Substitutions in a minibinder directed at the TRAM domain of RimO

An exposed tryptophan, accompanied by a tyrosine and flanked by acidic side chains, marked the β-strand surface examined here. It belongs to the target, the TRAM domain of the ribosomal protein uS12 methylthiotransferase RimO from Ralstonia nicotianae. All structures and binding changes came from a structure prediction model's assessment of each variant, and none was measured.

Target sequence: QRKVGKTLRVLVDEVNQDGGIGRSSADAPEIDGLVYIAPPSKPYKRYKAGDFVSVKITGADGHDLWGEV

Starting sequence of the 77-residue minibinder: SQQRKQQILRRAQRQARRLFRRAARLRRVVKRLKKQQRRQGSGIIAKNIIILESLVRLLISVAFKKLRDAQQEVQNQ

Here is the predicted structure of the unmutated complex.
Amino acid sequence: QRKVGKTLRVLVDEVNQDGGIGRSSADAPEIDGLVYIAPPSKPYKRYKAGDFVSVKITGADGHDLWGEV
Amino acid sequence: SQQRKQQILRRAQRQARRLFRRAARLRRVVKRLKKQQRRQGSGIIAKNIIILESLVRLLISVAFKKLRDAQQEVQNQ
């Protein structure tokens, strides 16, 4: 949607071996959805809960987004 | 051809969107169960939470796999 192709700063909430879940740092928390974060493609792209990471958005559904670091 | 590559990517996006939507719905159910577990402390509720969390992770994993596989197929073209 409007955010596809853009890079957002995402606060990582959860991480497992299949990727992560986070939230955008936008100003409207009740409107902001989840950001699903792909597993890192390289070891140096590894992220953990509590990190702020730059996520390139590759898809969206309603307020929920997904992308890759 | 570019048309073929776009078809592969669009199909994968649709498939991933459906899986992420299902994961989001289940994740909301898990949140409700966790609130209920804190109030009631049921072993059955705890077991259901574990099962549904595993399903949420699987749905997310499959969604990203669909996207990854489509990208690789396009690269092989």
């Amino acid at each position: 949607q409007r955010k596809v192709g853009k890079t957002l700063r995402v606060l990582v909430d959860e991480v497992n071996q299949d990727g992560g879940i986070g939230r955008s740092s936008a100003d409207a928390p009740e409107i902001d959805g989840l950001v699903y974060i792909a597993p890192p493609s390289k070891p140096y792209k590894r992220y953990k809960a509590g990190d702020f990471v730059s996520v390139k958005i590759t898809g969206a559904d309603g307020h929920d987004l997904w992308g890759e670091v | 051809s570019q048309q073929r590559k776009q078809q592969i990517l669009r199909r994968a996006q649709r498939q991933a969107r459906r899986l992420f939507r299902r994961a989001a719905r289940l994740r909301r159910v898990v949140k409700r169960l966790k609130k209920q577990q804190r109030r009631q402390g049921s072993g059955i509720i705890a077991k259901n939470i574990i099962i549904l969390e595993s399903l949420v992770r699987l749905l997310i994993s499959v969604a990203f796999k669909k996207l990854r596989d489509a990208q690789q197929e396009v690269q092989n073209q």

In the starting model, the binder met the target with two helices. On the first, Phe20 lay against target Tyr36 and Trp66, while Arg21 and Arg27 formed salt bridges with target Asp61 and Glu14, respectively. On the second, Ile60 and Phe64 also reached target Tyr36, and Ser61 was hydrogen bonded to target Asp18. Each mutant was made from, and compared with, the best design at that point, termed the parent sequence.

The first mutant changed binder phenylalanine 20 to leucine and arginine 57 to serine, and predicted binding was greatly reduced. In the parent sequence, Phe20 had rested on target Tyr36 and Trp66, and Arg57 on target Asn16. The mutant could not be placed reliably, so its contacts were unknown. Both substitutions shortened interface side chains, and their effects could not be separated.

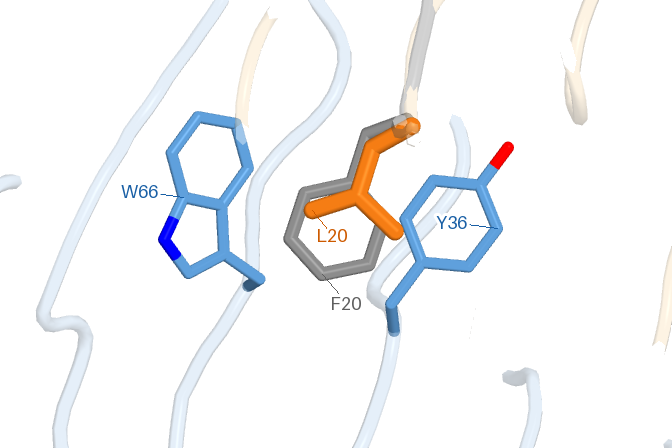
Phenylalanine 20 to leucine, superimposed on the parent pose, with the old side chain in gray, the new one in orange, and target Tyr36 and Trp66 in blue. The close-ups each come from a single predicted structure, whose polar contacts are dashed; a bond that most other predictions lack is treated as absent in the text.

Arginine 27 to valine, together with leucine 67 to alanine, was predicted to destabilize the complex severely. Binder Arg27 had paired with target Glu14 and lain along Ile21 and Leu34, whereas binder Leu67 only grazed target Trp66. No dependable binding mode emerged. Valine has neither the charge nor the reach of arginine, a plausible cause, although position 67 may have contributed.

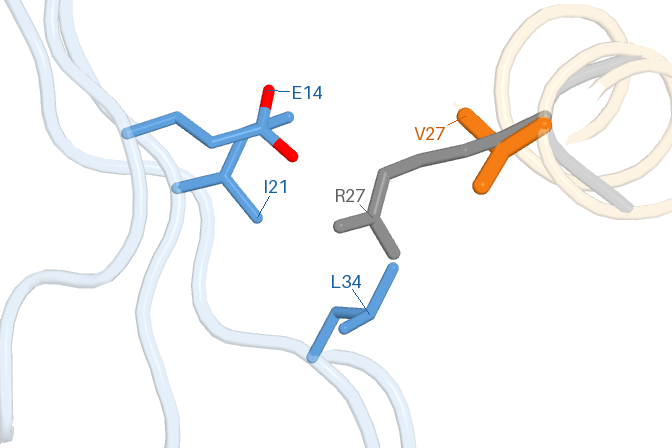
Arginine 27 to valine, superimposed on the parent pose, with target Glu14, Ile21 and Leu34.

For alanine 24 to valine alone, the predicted effect was strongly negative. Binder Ala24, on the first helix, had been in marginal contact with target Tyr36 and Asp64, and the model found no convincing arrangement for the mutant. The space there may have been too tight for a β-branched side chain, which also suits a helix less well.

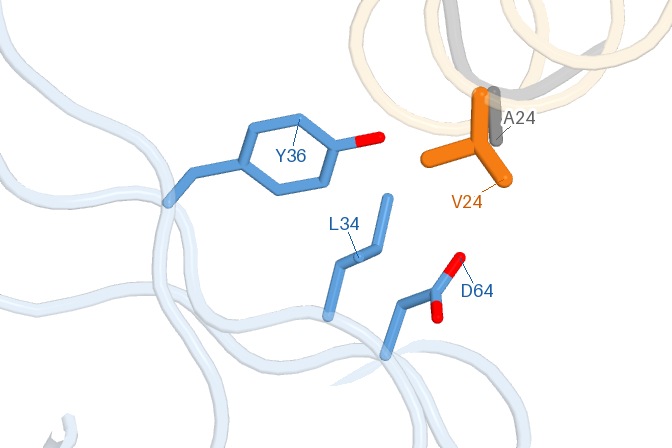
Alanine 24 to valine, superimposed on the parent pose, with target Leu34, Tyr36 and Asp64.

A mutant combining phenylalanine 20 to glycine with arginine 21 to tyrosine was much less likely to bind, by the model. It lacked both the ring that had met target Tyr36 and Trp66 and the charge that had paired with target Asp61, and its placement was uncertain. Either loss, or the tendency of glycine to loosen a helix, could have been responsible.

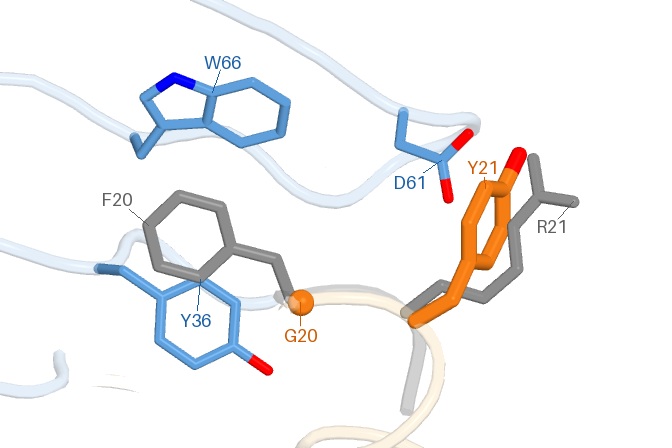
Arginine 21 to tyrosine and phenylalanine 20 to glycine, superimposed on the parent pose, with target Tyr36, Asp61 and Trp66.

With alanine 24 to serine and arginine 27 to tyrosine, predicted binding was improved. Where alanine had scarcely reached the target, binder Ser24 hydrogen bonded to target Tyr36 and Asp64, including a backbone hydrogen bond with Tyr36. Binder Tyr27 replaced the salt bridge to target Glu14 with a hydrogen bond and lay against Glu14, Ile21 and Leu34. Nearby, binder Ala23 gained contact with target Tyr36, and binder Arg28 engaged both the backbone and the carboxylate of target Asp32. A small hydroxyl seemed to suit the confined polar site, and a phenol the hydrophobic patch edged by an acid, but neither substitution was tested alone. This mutant became the parent sequence.

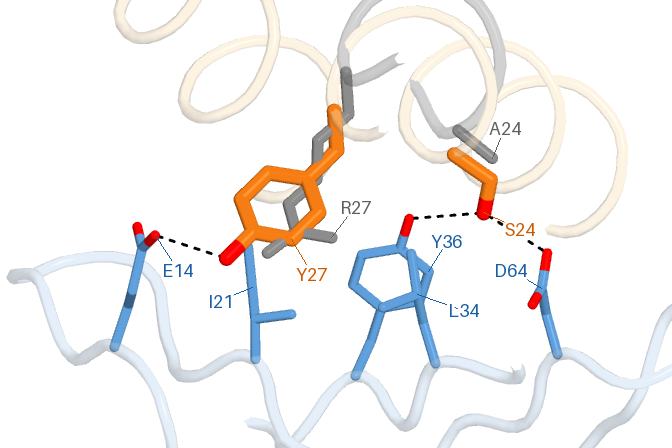
Arginine 27 to tyrosine and alanine 24 to serine, with target Glu14, Ile21, Leu34, Tyr36 and Asp64.

Changing tyrosine 27 to phenylalanine reduced predicted binding. The ring still covered target Ile21 and Leu34, but it no longer touched or hydrogen bonded to Glu14, and binder Arg28 lost its contact with target Leu34. Because the side chains differ only by a hydroxyl, the result suggested that this group's link to Glu14 was useful. Tyr27 was retained.

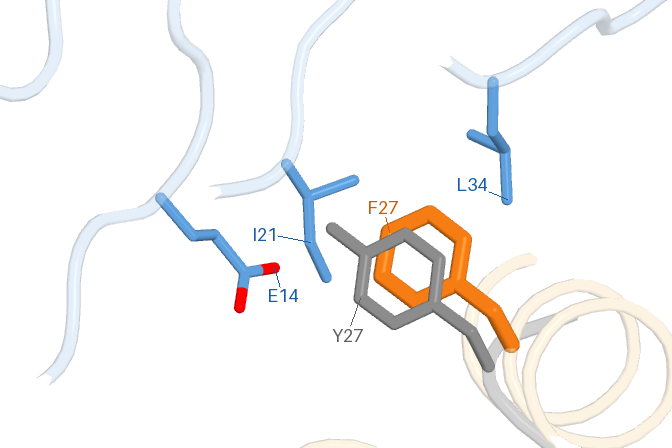
Tyrosine 27 to phenylalanine, with target Glu14, Ile21 and Leu34.

Glutamine 13 to arginine, paired with phenylalanine 20 to leucine, had a large negative predicted effect. Binder Gln13 had only brushed target Thr58 in this parent sequence, while Phe20 sat against target Tyr36 and Trp66. The mutant gave no trustworthy complex. The earlier contacts pointed to the lost ring as the likelier cause, without excluding an effect of the added charge.

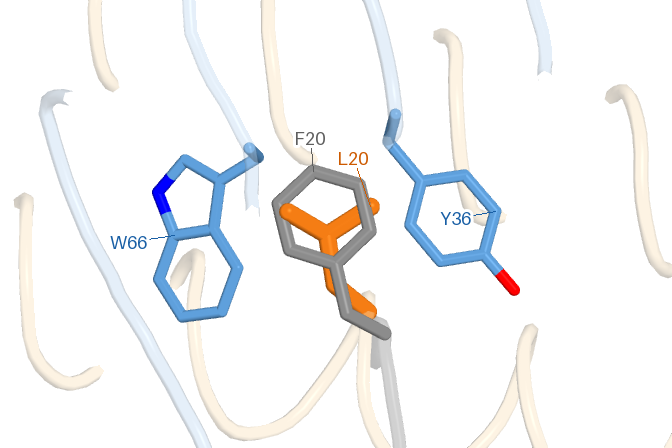
Phenylalanine 20 to leucine, with target Tyr36 and Trp66.

The next mutant carried tyrosine 27 to glutamine and leucine 67 to isoleucine, and the model judged it far less likely to bind. Binder Tyr27 had spanned target Glu14, Ile21 and Leu34, and Leu67 had lain at the fringe of target Trp66. New contacts could not be assigned with confidence. Glutamine can donate a hydrogen bond but offers no broad hydrophobic face, which may have mattered, as may the β-branching introduced into the second helix.

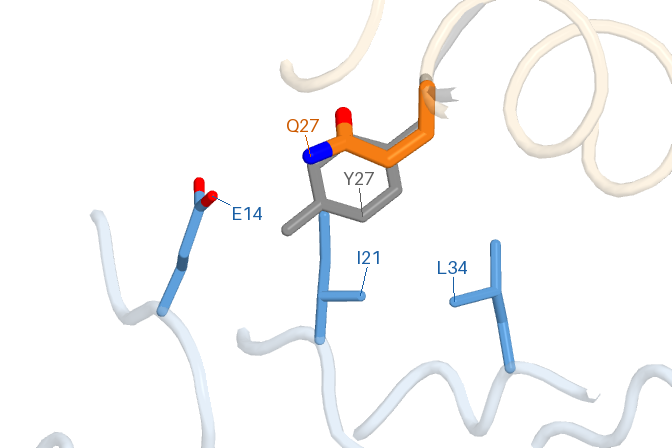
Tyrosine 27 to glutamine, superimposed on the parent pose, with target Glu14, Ile21 and Leu34.

Lysine 34 to arginine and isoleucine 50 to alanine were together predicted to stabilize the complex. Binder Arg34 kept the salt bridge that lysine had made with target Glu14, and position 50, on the second helix, had no persistent target contact before or after. Binder Glu53 also ceased to lie close to target Glu14. Relief of that like-charge approach, or better pairing by the guanidinium group, might have helped, but the gain could not be assigned to either substitution. Both were carried forward.

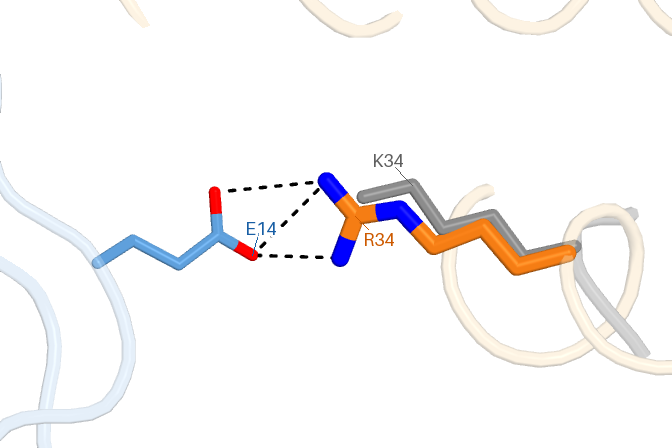
Lysine 34 to arginine, with target Glu14.

Phenylalanine 20 to glycine, made singly in the new parent sequence, sharply reduced predicted binding. With no side chain left to meet target Tyr36 and Trp66, the model did not settle on a complex. This substitution was thus damaging even with binder Arg21 intact, presumably through lost packing and perhaps a more flexible helix.

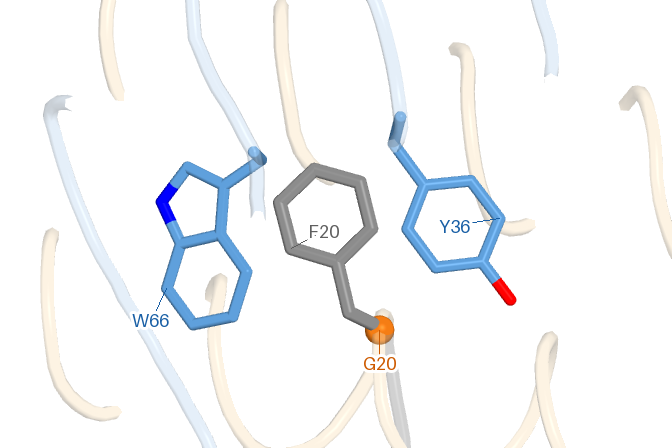
Phenylalanine 20 to glycine, superimposed on the parent pose, with target Tyr36 and Trp66.

The predicted effect of phenylalanine 20 to tyrosine was strongly negative. Although an aromatic ring remained available for target Tyr36 and Trp66, the binder had no well-defined position. Aromatic character alone was apparently insufficient, and the added hydroxyl may have lacked either room or a hydrogen-bonding partner.

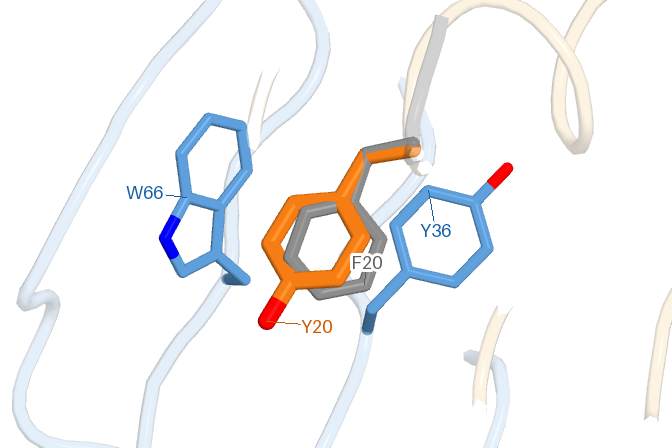
Phenylalanine 20 to tyrosine, superimposed on the parent pose, with target Tyr36 and Trp66.

Combining glutamine 13 to leucine with phenylalanine 20 to aspartate was predicted to destabilize the complex greatly. The binder adopted a different pose, in which neither new residue held a steady target contact. Previously, Gln13 had lightly touched target Thr58 and Trp66, and Phe20 had occupied the aromatic patch. A carboxylate is costly to bury, particularly on an acidic surface, so Asp20 was the more probable cause, though it was not isolated.

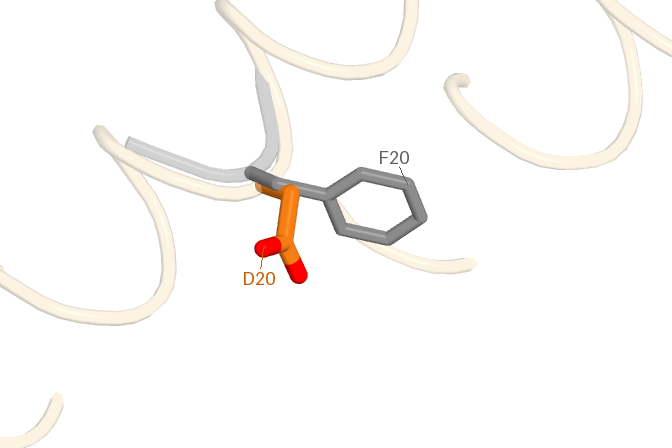
Phenylalanine 20 to aspartate, with the parent binder superimposed on the mutant pose and no target residue near enough to be drawn.

When phenylalanine 20 to leucine was tested alone, predicted binding was much reduced. Binder Leu20 still contacted target Tyr36 and Trp66, so a change of partners did not explain the result. The smaller, nonplanar side chain probably fitted those rings less closely than phenylalanine did.

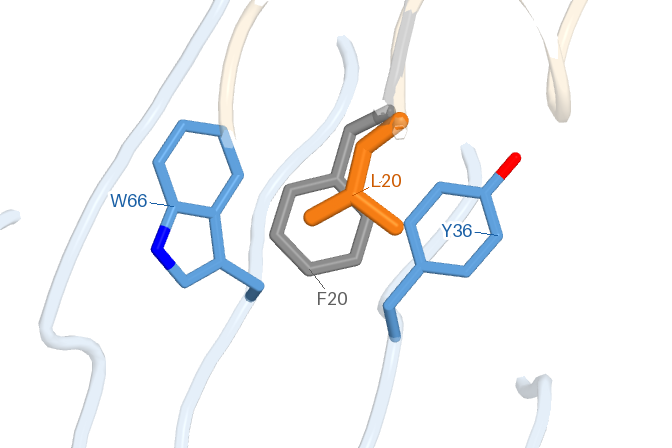
Phenylalanine 20 to leucine, with target Tyr36 and Trp66.

Serine 61 to alanine made the design more likely to bind, by the model. This second-helix position lost its hydrogen bond to Asp18, in a target loop, but stayed in contact with that residue. The contacts alone did not account for the gain. The bond may have been worth little in competition with water, and alanine favors a helix more than serine does. Ala61 entered the parent sequence.

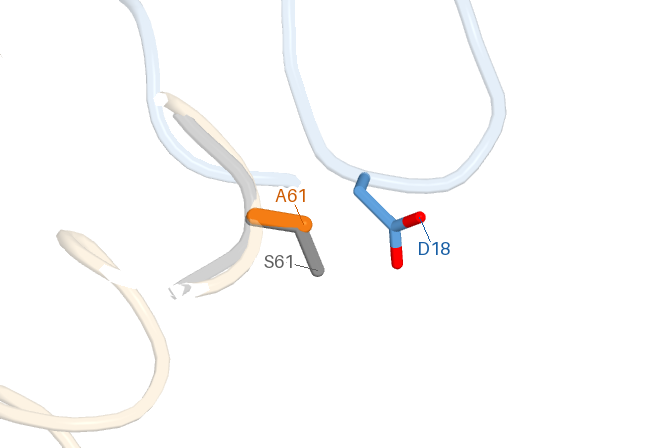
Serine 61 to alanine, with target Asp18.

Returning serine 24 to alanine and tyrosine 27 to arginine had a strongly negative predicted effect. Binder Ala24 could not maintain the hydrogen bonding to target Tyr36 and Asp64, although Arg27 recovered its salt bridge with target Glu14 and still lay over Ile21 and Leu34. Binder Ala23 also lost contact with target Tyr36, and binder Arg28 and Arg34 lost their salt bridges to target Asp64 and Glu14, respectively. As a pair, Ser24 and Tyr27 therefore appeared to help seat the surrounding helix, and both were kept.

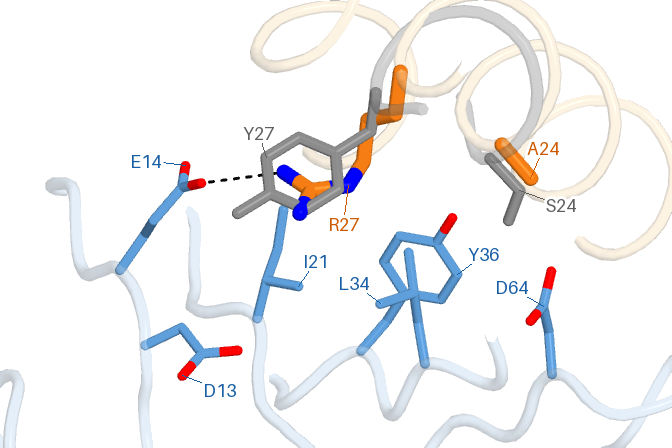
Tyrosine 27 to arginine and serine 24 to alanine, with target Asp13, Glu14, Ile21, Leu34, Tyr36 and Asp64.

Alanine 23 to glutamine was predicted to destabilize the complex severely. The methyl group of binder Ala23 had sat directly against target Tyr36, and the mutant could not be docked with any certainty. A longer, polar side chain probably could not be accommodated at so close an approach.

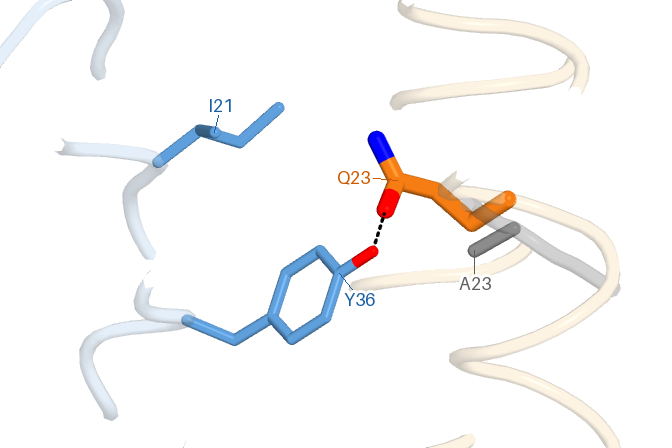
Alanine 23 to glutamine, with target Ile21 and Tyr36.

The best design overall combined alanine 24 to serine, arginine 27 to tyrosine, lysine 34 to arginine, isoleucine 50 to alanine and serine 61 to alanine. Its predicted binding was greatly improved over that of the starting design, and its interface was modelled with confidence.

Final sequence: SQQRKQQILRRAQRQARRLFRRASRLYRVVKRLRKQQRRQGSGIIAKNIAILESLVRLLIAVAFKKLRDAQQEVQNQ

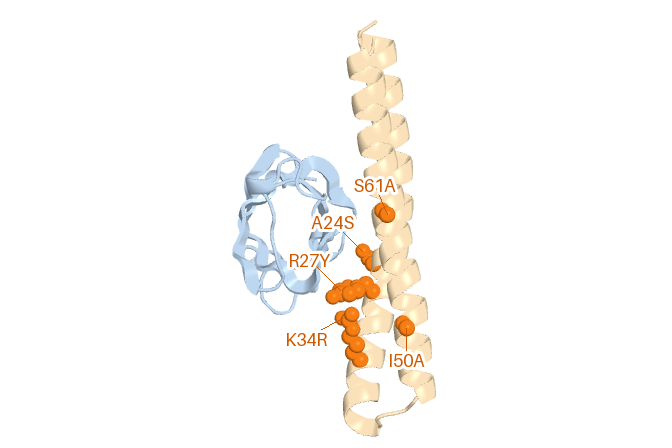
The whole final complex, with the target in pale blue, the binder in pale orange, and side chains that differ from the start as orange spheres.

Taken together, the predictions favored a binder that covered target Tyr36 and Trp66 with closely fitting hydrophobic groups. Phenylalanine at binder position 20 was central, since leucine, tyrosine and glycine each failed to replace it. Binder Arg17, Ile60 and Phe64 completed this cover in the model but were never varied. Beside target Tyr36, small side chains were preferred, with alanine at position 23 and a hydrogen-bonding serine at 24, the latter supported only in combination with Tyr27. Position 27 was best served by tyrosine, with its ring over target Ile21 and Leu34 and its hydroxyl at Glu14, and position 61 by alanine rather than serine.

Around this core, the favored design set binder Arg21, Arg28, Lys31 and Arg34 against the acidic rim formed by target Asp61, Asp64, Asp32 and Glu14, although the value of each salt bridge was not isolated. The predictions argued against shrinking position 20 or making it polar, removing the hydroxyl at 27, and placing a long side chain at 23 or a branched one at 24.